The target is a bacterial DUF4145 domain-containing protein, possibly a single domain of it.

Target sequence: MYEGRPSGGVEFYRLLFESPEFCAELGQVTLASGQLEAELIRLLKRKSPTKAAEGQPLGKLIQLAEKHQALDSNVISCLNELCKQRNYLAHNIYSLFIELIEETRLERSNLLDSDVHTYIERAWQLKENLIHLAEVVRDA

Starting nanobody, numbered sequentially along the chain like the target: QVQLVESGGGLVQAEGSLRLSCLVSGDIFFPTLMGWYRQAPGKQREFVARIDNDGKTKYADSVRGRFTISKDNSKKTLYLQMGSLQPEDTAVYYCRLLSFDEYWGQGTQVTVSS

The predicted pose of the binder on its target:
């Protein structure tokens, strides 16, 4: 089983920051997150006549969908995991590389790596999975 | 659970060929990206090749033109055809699958003798 290795810290973060392919995929993660949020809002308005949570962040929309039993528990579990992956890519990469937070304090492990391609692939995978779940939610 | 089982490694002379296989077991419900990485003794793991859900490929510069990644969805198998092998290709080769989660195979040793 492969295990990730810590990178060269801030220098590796710079390589990610300057990677057009990584940044493009990460930008598409942002757009795909918005698509999923819109589908969750639409679902909540359709499945529950109570107040919809317009303008709420993704994590809150998932919690509301669970509270109102608007989606199967398996779908909720997948949504929560994708939300964690998005939070890592959007918020935690720099903090890990400057050693401000320890990887063991995050809900995902083995996140550090020394290969830019691994991170491009993580962003691509997350973007594709967000779109896929947005479609699942749309059809629910 | 999704599992990856690699095969096809071994000892080969320089300029020879090998084909690595990676059998995927378990159900995949999300778009997939599959690829190969390798790790030589004393070095960090490096990217070799990948193929996405639409069949689009990418190769590391060091293997482009010599290696071909492909997949057979009916057999749930990823392949790496390695040609014109050189001693510097000696490494443990790892199959990787990204879908909802990240999965790695156990690795298969490729040794290229001069």
């Amino acid at each position: 089983m492969y295990e990730g290795r810590p990178s060269g810290g801030v220098e590796f973060y710079r390589l990610l920051f300057e990677s057009p392919e990584f940044c493009a995929e990460l930008g598409q993660v942002t757009l795909a997150s918005g698509q999923l949020e819109a589908e969750l809002i639409r679902l909540l308005k359709r499945k529950s006549p109570t107040k919809a949570a317009e303008g709420q962040p993704l994590g809150k929309l998932i919690q509301l969908a669970e509270k109102h039993q608007a989606l199967d528990s398996n779908v909720i579990s997948c949504l929560n995991e994708l939300c964690k992956q998005r939070n890592y890519l959007a918020h935690n990469i720099y903090s890990l590389f400057i050693e401000l937070i320890e990887e063991t304090r995050l809900e995902r492990s083995n996140l550090l790596d020394s290969d830019v391609h691994t991170y491009i692939e993580r962003a691509w995978q997350l973007k594709e999975n967000l779109i896929h779940l947005a479609e699942v939610v749309r059809d629910a | 659970q999704v599992q990856l089982v690699e095969s096809g490694g071994g000892l080969v002379q320089a300029e020879g060929s090998l084909r690595l296989s990676c059998l995927v077991s378990g159900d995949i419900f999300f778009p997939t990206l599959m690829g190969w990485y390798r790790q030589a003794p004393g070095k960090q793991r490096e990217f070799v090749a990948r193929i996405d859900n639409d069949g689009k490929t990418k190769y590391a510069d060091s293997v482009r033109g010599r290696f071909t990644i492909s997949k057979d969805n009916s057999k749930k198998t990823l392949y790496l055809q390695m040609g014109s092998l050189q001693p510097e290709d000696t490494a443990v080769y790892y199959c990787r699958l990204l879908s909802f989660d990240e999965y790695w195979g156990q690795g298969t040793q490729v040794t290229v003798s001069s």

Every structure here is a computer model, and every effect on binding is predicted from those models rather than measured.

## Round 1: K58Y and S99K

The binder with K58Y in CDR2 and S99K in CDR3 should bind far less avidly than the starting design, according to the predictions. At the start, K58 forms a salt bridge with the target's E21, and the backbone of S99 hydrogen-bonds to the target's Q125 and N129.

The variant has no reliable modelled position on the target, so its contacts are unknown. Tyrosine cannot supply the charge that pairs with E21, and lysine is much longer than serine, so either change could be responsible. The starting design remains the template, our name for the best design so far.

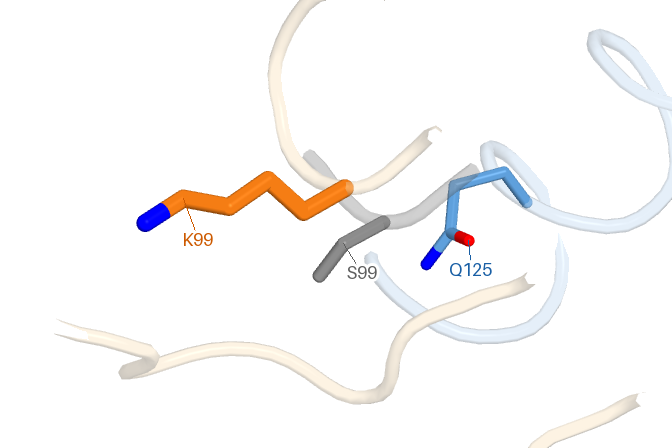
S99K near the target's Q125, with the old side chain in gray, the new one in orange and target residues in blue. Only one of the repeated predictions is pictured each time, with dashes for its possible hydrogen bonds; some don't hold up in repeat predictions, and the text doesn't count them.

## Round 2: R96K

The R96K variant's predicted engagement with the target intensifies. In CDR3, R96 makes a salt bridge with the target's E121 but also lies close to the target's positively charged R122.

Lysine keeps the salt bridge without that close approach. Its compact charged tip probably reaches the acid with less repulsion than arginine's broad guanidinium group does. Framework residue W104 loses contact with the target's M1, but the design still comes out ahead, and R96K joins the template.

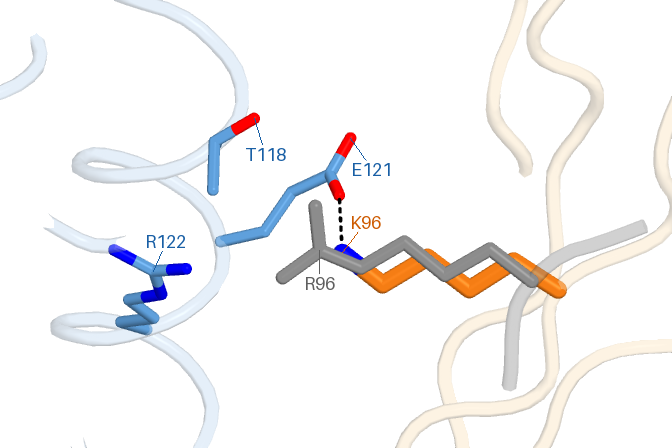
R96K with the target's T118, E121 and R122.

## Round 3: F100L and D101Y

With F100L and D101Y, both in CDR3, predicted binding improves. F100 lies against the target's C78, E81 and L82. The smaller leucine keeps E81 and L82, and the backbone hydrogen bond here moves from the target's Q125 to Q85. D101 only grazes Q125, whereas tyrosine rests against E81, an acidic neighbor that plausibly suits a neutral ring better than an aspartate.

In CDR1, F29 gains contact with the target's H132 and L133, and F30 with C78. The binder's P31 leaves the target's E128, and S99 loses its bond to Q125. The credit can't be divided between the changes, and both enter the template.

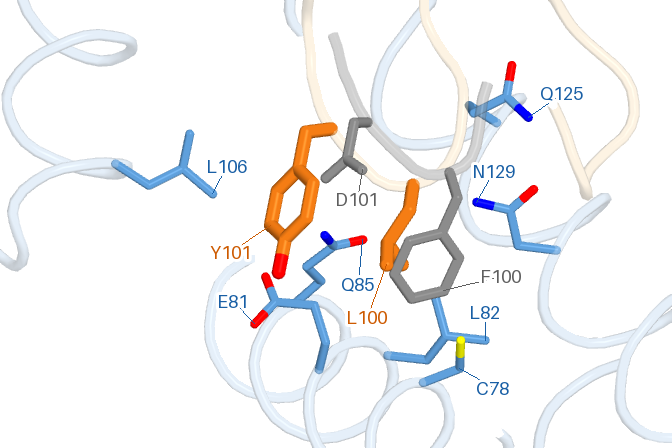
F100L and D101Y among the target's C78, E81, L82, Q85, L106, Q125 and N129.

## Round 4: K96R

What K96R does to binding, in the prediction, is weaken it. Arginine retains the salt bridge with the target's E121 and adds contact with T118, but it again sits near the like charge of R122. The binder's Y37 also loses its hydrogen bond to the target's T118 backbone and its packing against E121, while F29 slips off the target's L133.

This mirrors round 2 in a different CDR3 setting, which strengthens the case for lysine. The template keeps K96.

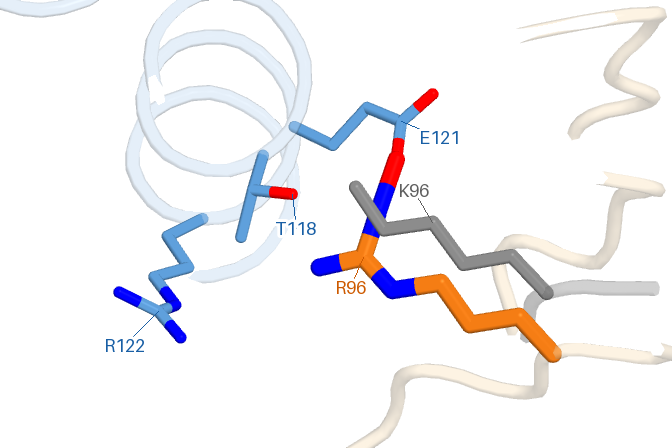
K96R beside the target's T118, E121 and R122.

## Round 5: D52P and S99D

The binder with D52P in CDR2 and S99D in CDR3 is predicted to hold the target more avidly than the template. Proline sits against the target's W124, as D52 did, and aspartate preserves the backbone hydrogen bond from position 99 to the target's N129. In CDR1, F29 gives up its contacts with the target's H132, and F30 leaves C78.

The contacts alone don't explain the gain. Proline's nonpolar ring may be a better partner for tryptophan than a charged aspartate, and it may stiffen the loop, but neither change is tested alone. Both are carried into the template.

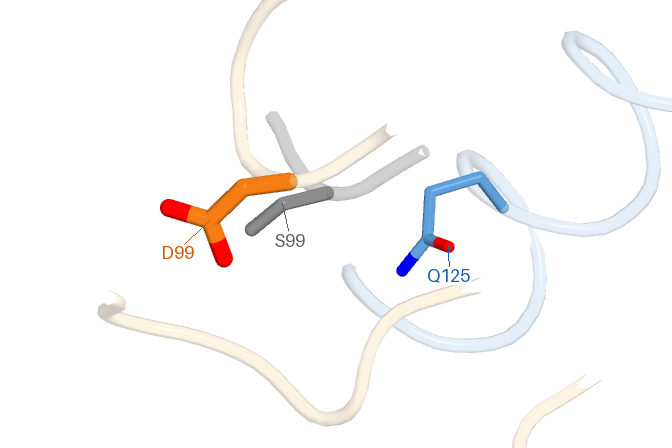
S99D near the target's Q125.

## Round 6: L98H and L100Q

With L98H and L100Q together, the variant's computed engagement with the target fades sharply. In CDR3, L98 lies across the target's E121, R122 and Q125, and histidine holds on to R122 and Q125 but not E121. Glutamine at 100 keeps the target's E81 and the backbone bond to Q85, but trades L82 for C78. The binder also shifts on the target.

Both changes put polar groups in place of leucine, which probably costs hydrophobic packing. Neither is kept.

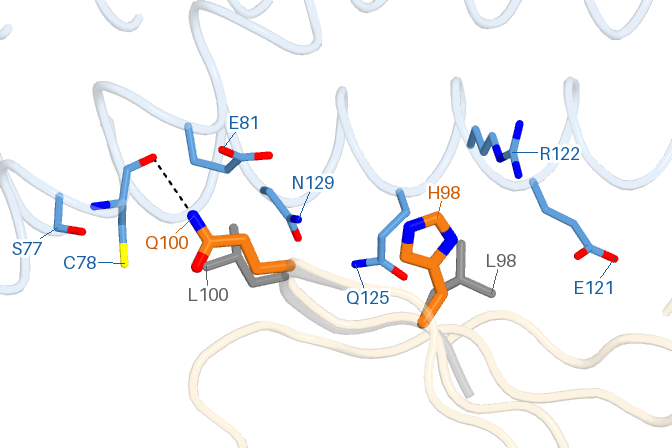
L100Q and L98H with the target's S77, C78, E81, E121, R122, Q125 and N129.

## Round 7: P31L and R50K

With P31L in CDR1 and R50K in CDR2, predicted binding weakens greatly. In the template, the P31 backbone hydrogen-bonds to the target's Q125. R50 is much busier, forming salt bridges with the target's E21 and E121, packing against E121 and hydrogen-bonding to H117.

No trustworthy binding arrangement emerges for the variant. Losing proline may loosen CDR1, and lysine may be unable to serve all of arginine's partners, but both explanations are inferences. The template stands.

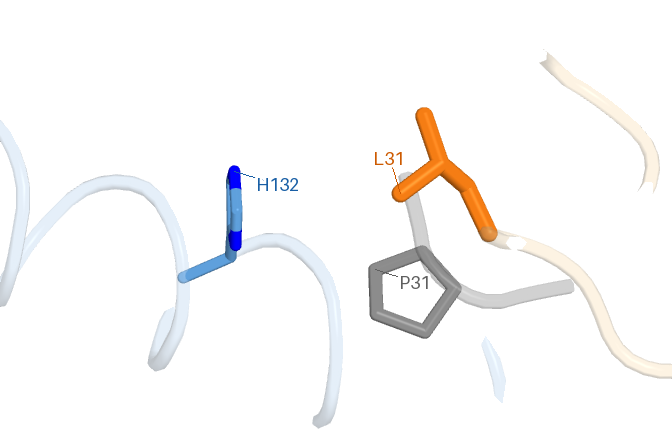
P31L near the target's H132, with the variant laid onto the earlier design's pose.

## Round 8: T32N and R50K

What T32N and R50K do to predicted binding is weaken it severely. CDR1 position 32 only brushes the target's Q125, as either threonine or asparagine. K50 still touches the target's H117 and E121, but the salt bridges to E21 and E121 and the hydrogen bond to H117 are gone. The binder's Y37 also loses its bond to the target's T118 and its packing on E121, although F30 regains the target's C78.

Position 50 is the likelier cause, though it isn't isolated. Arginine's wide, flat head can engage several partners at once, so keeping the charge alone may not be enough. Both changes are dropped.

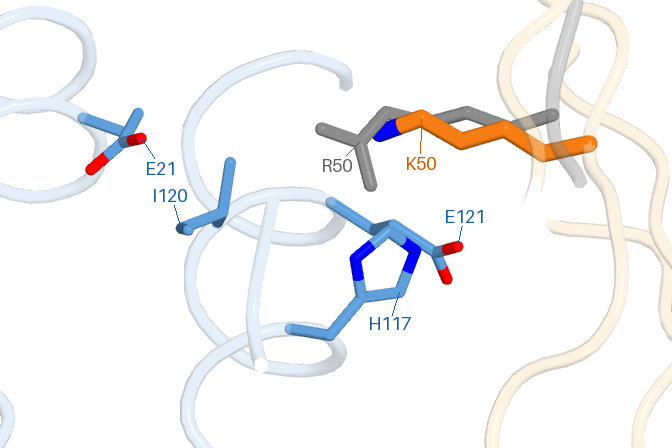
R50K with the target's E21, H117, I120 and E121.

## Round 9: L100K

The binder with L100K is expected to bind far less avidly than the template. Like glutamine in round 6, lysine keeps the target's E81 and the backbone bond to Q85, and touches C78 in place of L82.

A lysine beside E81 looks attractive on paper, yet no salt bridge appears. This change comes alone, so the loss belongs to position 100, and it suggests that nonpolar contact with L82 is worth more here than a complementary charge. L100 stays.

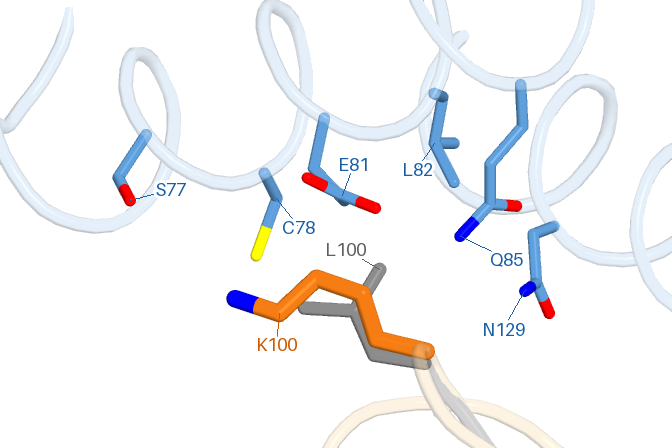
L100K among the target's S77, C78, E81, L82, Q85 and N129.

## Round 10: L100S and E102L

For the L100S and E102L variant, predicted engagement falls away steeply. The template's L100 covers the target's E81 and L82, and E102, also in CDR3, forms a salt bridge with the target's R122.

The variant can't be placed on the target with any certainty. Serine is probably too small and polar to stand in for leucine, and leucine at 102 has no charge to offer R122. The template is unchanged.

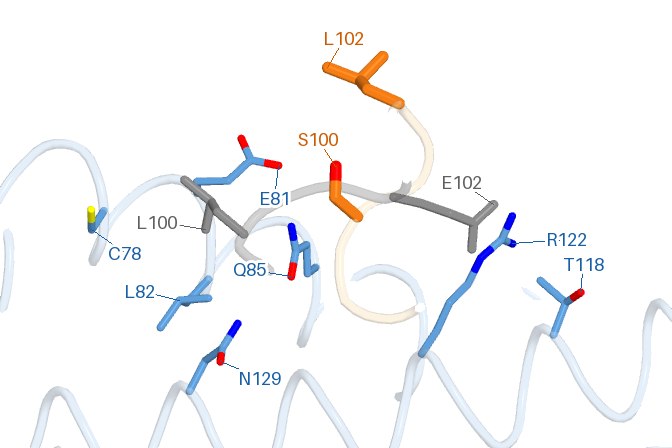
L100S and E102L, with the variant laid onto the earlier design's pose, near the target's C78, E81, L82, Q85, T118, R122 and N129.

## Round 11: L98K and L100F

With L98K and L100F, computed binding weakens by a wide margin. Like histidine before it, K98 touches the target's R122 and Q125 but loses E121. F100 keeps leucine's contacts and adds the target's C78, which the binder's F30 also reaches, while Y101 comes away from the target's E81.

Phenylalanine at 100 was workable in the early templates, so suspicion falls more on K98, which puts a positive charge against R122. The bulkier ring may still contribute by displacing Y101. Neither change is adopted.

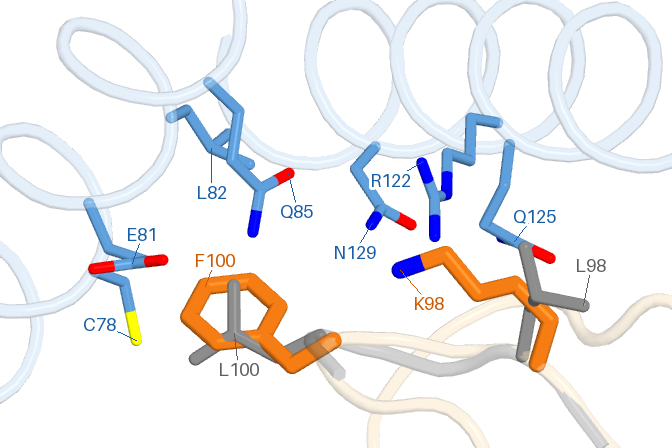
L100F and L98K with the target's C78, E81, L82, Q85, R122, Q125 and N129.

## Round 12: L33F and L98H

What L33F and L98H are predicted to do to binding is weaken it greatly. In CDR1, F33 reproduces the contacts of L33, resting on the target's E121 and W124 with a backbone hydrogen bond to Q125. H98 again loses E121, while the binder's E102 gains some packing against the target's R122.

The loss of E121 recurs whenever L98 is replaced, which suggests that leucine's shape and nonpolar surface suit this spot. A cost from the larger F33 can't be excluded. The template keeps both leucines.

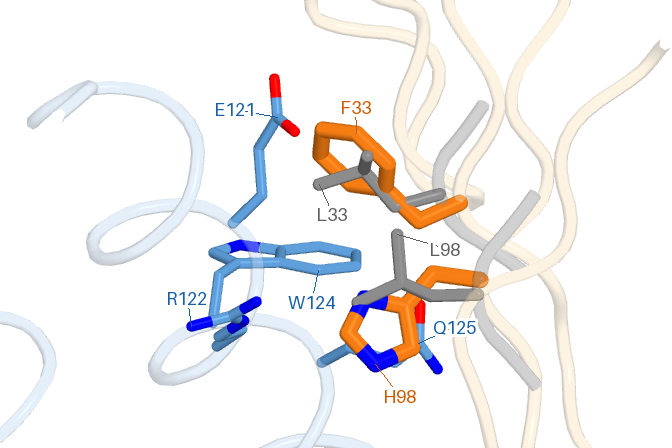
L33F and L98H beside the target's E121, R122, W124 and Q125.

## Round 13: F29L

The binder with F29L should, by prediction, bind about as avidly as the template. F29 in CDR1 now makes only glancing contact with the target's H132, and leucine just skims H132 and C78.

Neither side chain does much at the interface, which probably explains why the swap matters so little. With nothing gained, F29 stays.

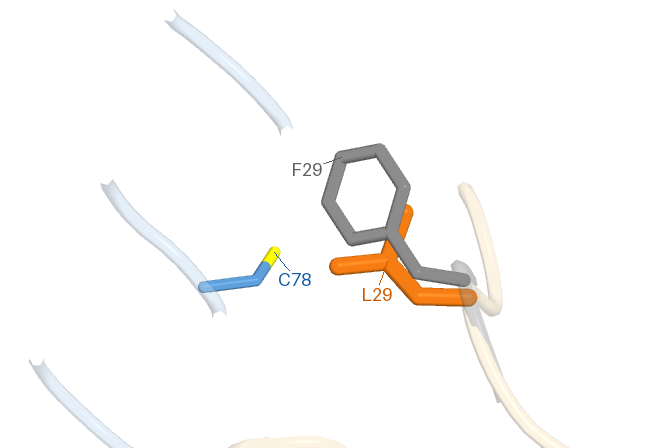
F29L near the target's C78.

## Round 14: T32H and R50Q

The T32H and R50Q variant's modelled engagement with the target drops sharply. H32 stays at the fringe of the target's Q125, much like threonine. Q50 still lies against the target's E121, but being neutral it forms no salt bridge with E21 or E121, and the hydrogen bond to H117 disappears too. The binder's F30 picks up the target's C78.

As in round 8, the damage probably comes from dismantling the polar network around R50. Both changes are set aside.

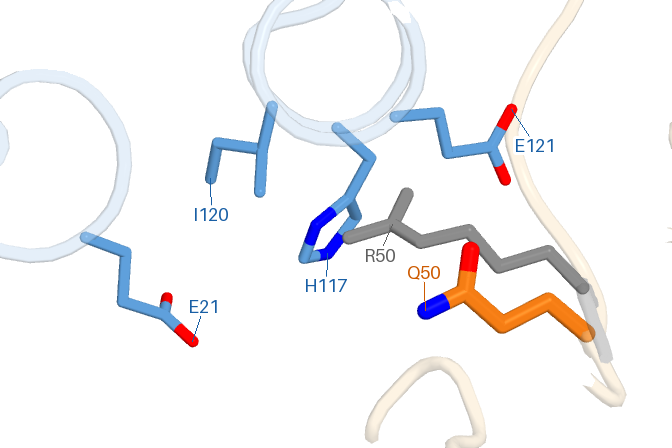
R50Q with the target's E21, H117, I120 and E121.

## Round 15: P31G and K58L

With P31G and K58L, predicted binding becomes much weaker. Neither new residue keeps a consistent contact with the target, so the P31 backbone bond to the target's Q125 and the K58 salt bridge to E21 both vanish. The binder's R50 lets go of E21 as well, and its D54 ends up near the like charge of the target's E128.

Glycine may leave CDR1 too flexible, and leucine cannot pair with an acid, but their shares of the loss can't be separated. The template is retained.

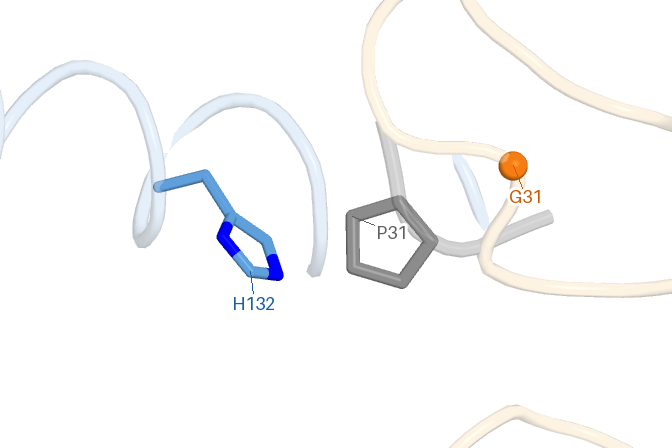
P31G near the target's H132.

## Round 16: F30Y and K96P

What F30Y and K96P do to binding, as computed, is weaken it drastically. The template's F30 in CDR1 nestles against the target's N129, H132 and L133, while K96 pairs with E121.

The modelling finds no convincing fit for this variant. Proline removes the charge at 96 and could distort the backbone at the base of CDR3, and tyrosine's hydroxyl may be unwelcome near L133. Neither change is carried forward.

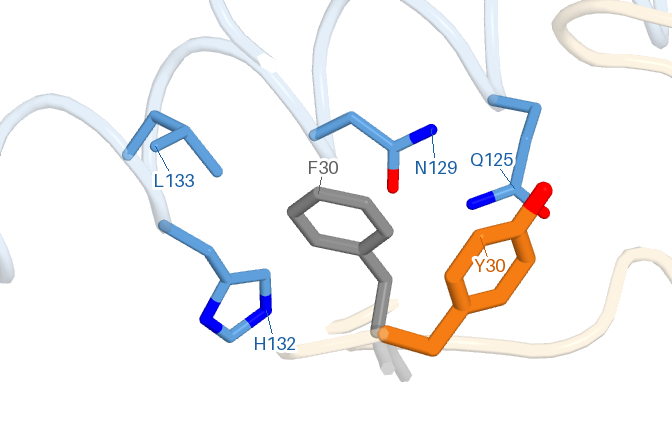
F30Y with the target's Q125, N129, H132 and L133.

## What the target wants

The best design overall is the template from round 5, carrying D52P, R96K, S99D, F100L and D101Y. Its predicted binding is far better than the starting design's, and its interface is modelled with confidence.

Final sequence: QVQLVESGGGLVQAEGSLRLSCLVSGDIFFPTLMGWYRQAPGKQREFVARIPNDGKTKYADSVRGRFTISKDNSKKTLYLQMGSLQPEDTAVYYCKLLDLYEYWGQGTQVTVSS

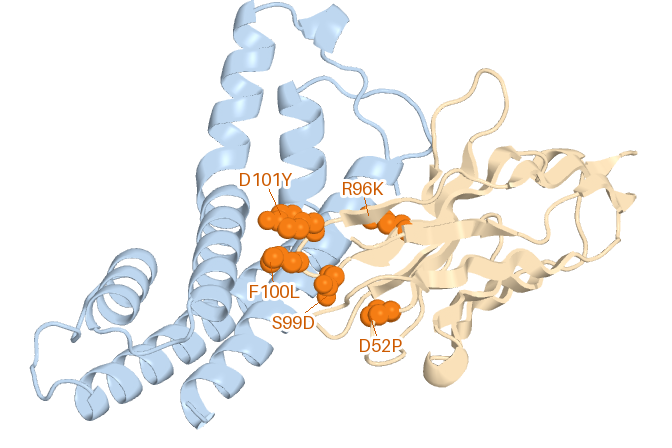
The whole final complex, with the target in pale blue, the binder in pale orange and the side chains that differ from the start as orange spheres.

The predictions favor a precise set of charges around the target's E21, E121 and R122. That means arginine at binder position 50 to span E21, H117 and E121, lysine at 58 for E21, lysine at 96 for E121, and glutamate at 102 for R122. The preference at 96 is the best established, since it holds in both directions, while the others rest on paired changes.

Around those charges, the predictions favor mostly nonpolar side chains. The binder's L98 lies across the target's E121, R122 and Q125, L100 meets L82, and Y101 rests on E81. The binder's L33 and P52 sit against the target's W124, and F30 covers N129, H132 and L133. Framework residues Y37 and F47 add contacts along the target's helix from S114 to E121, and the backbones of binder residues 31, 33, 99 and 100 hydrogen-bond to the target's Q125, N129 and Q85. Binder position 29 is more forgiving, accepting either phenylalanine or leucine.

The predictions argue against arginine at 96, polar or charged replacements for L98 and L100, and, more tentatively, giving up P31, R50 or K58. Even a swap that keeps the charge needs care, because the models prefer lysine at 96 and appear to prefer arginine at 50, although both reach the same target glutamate.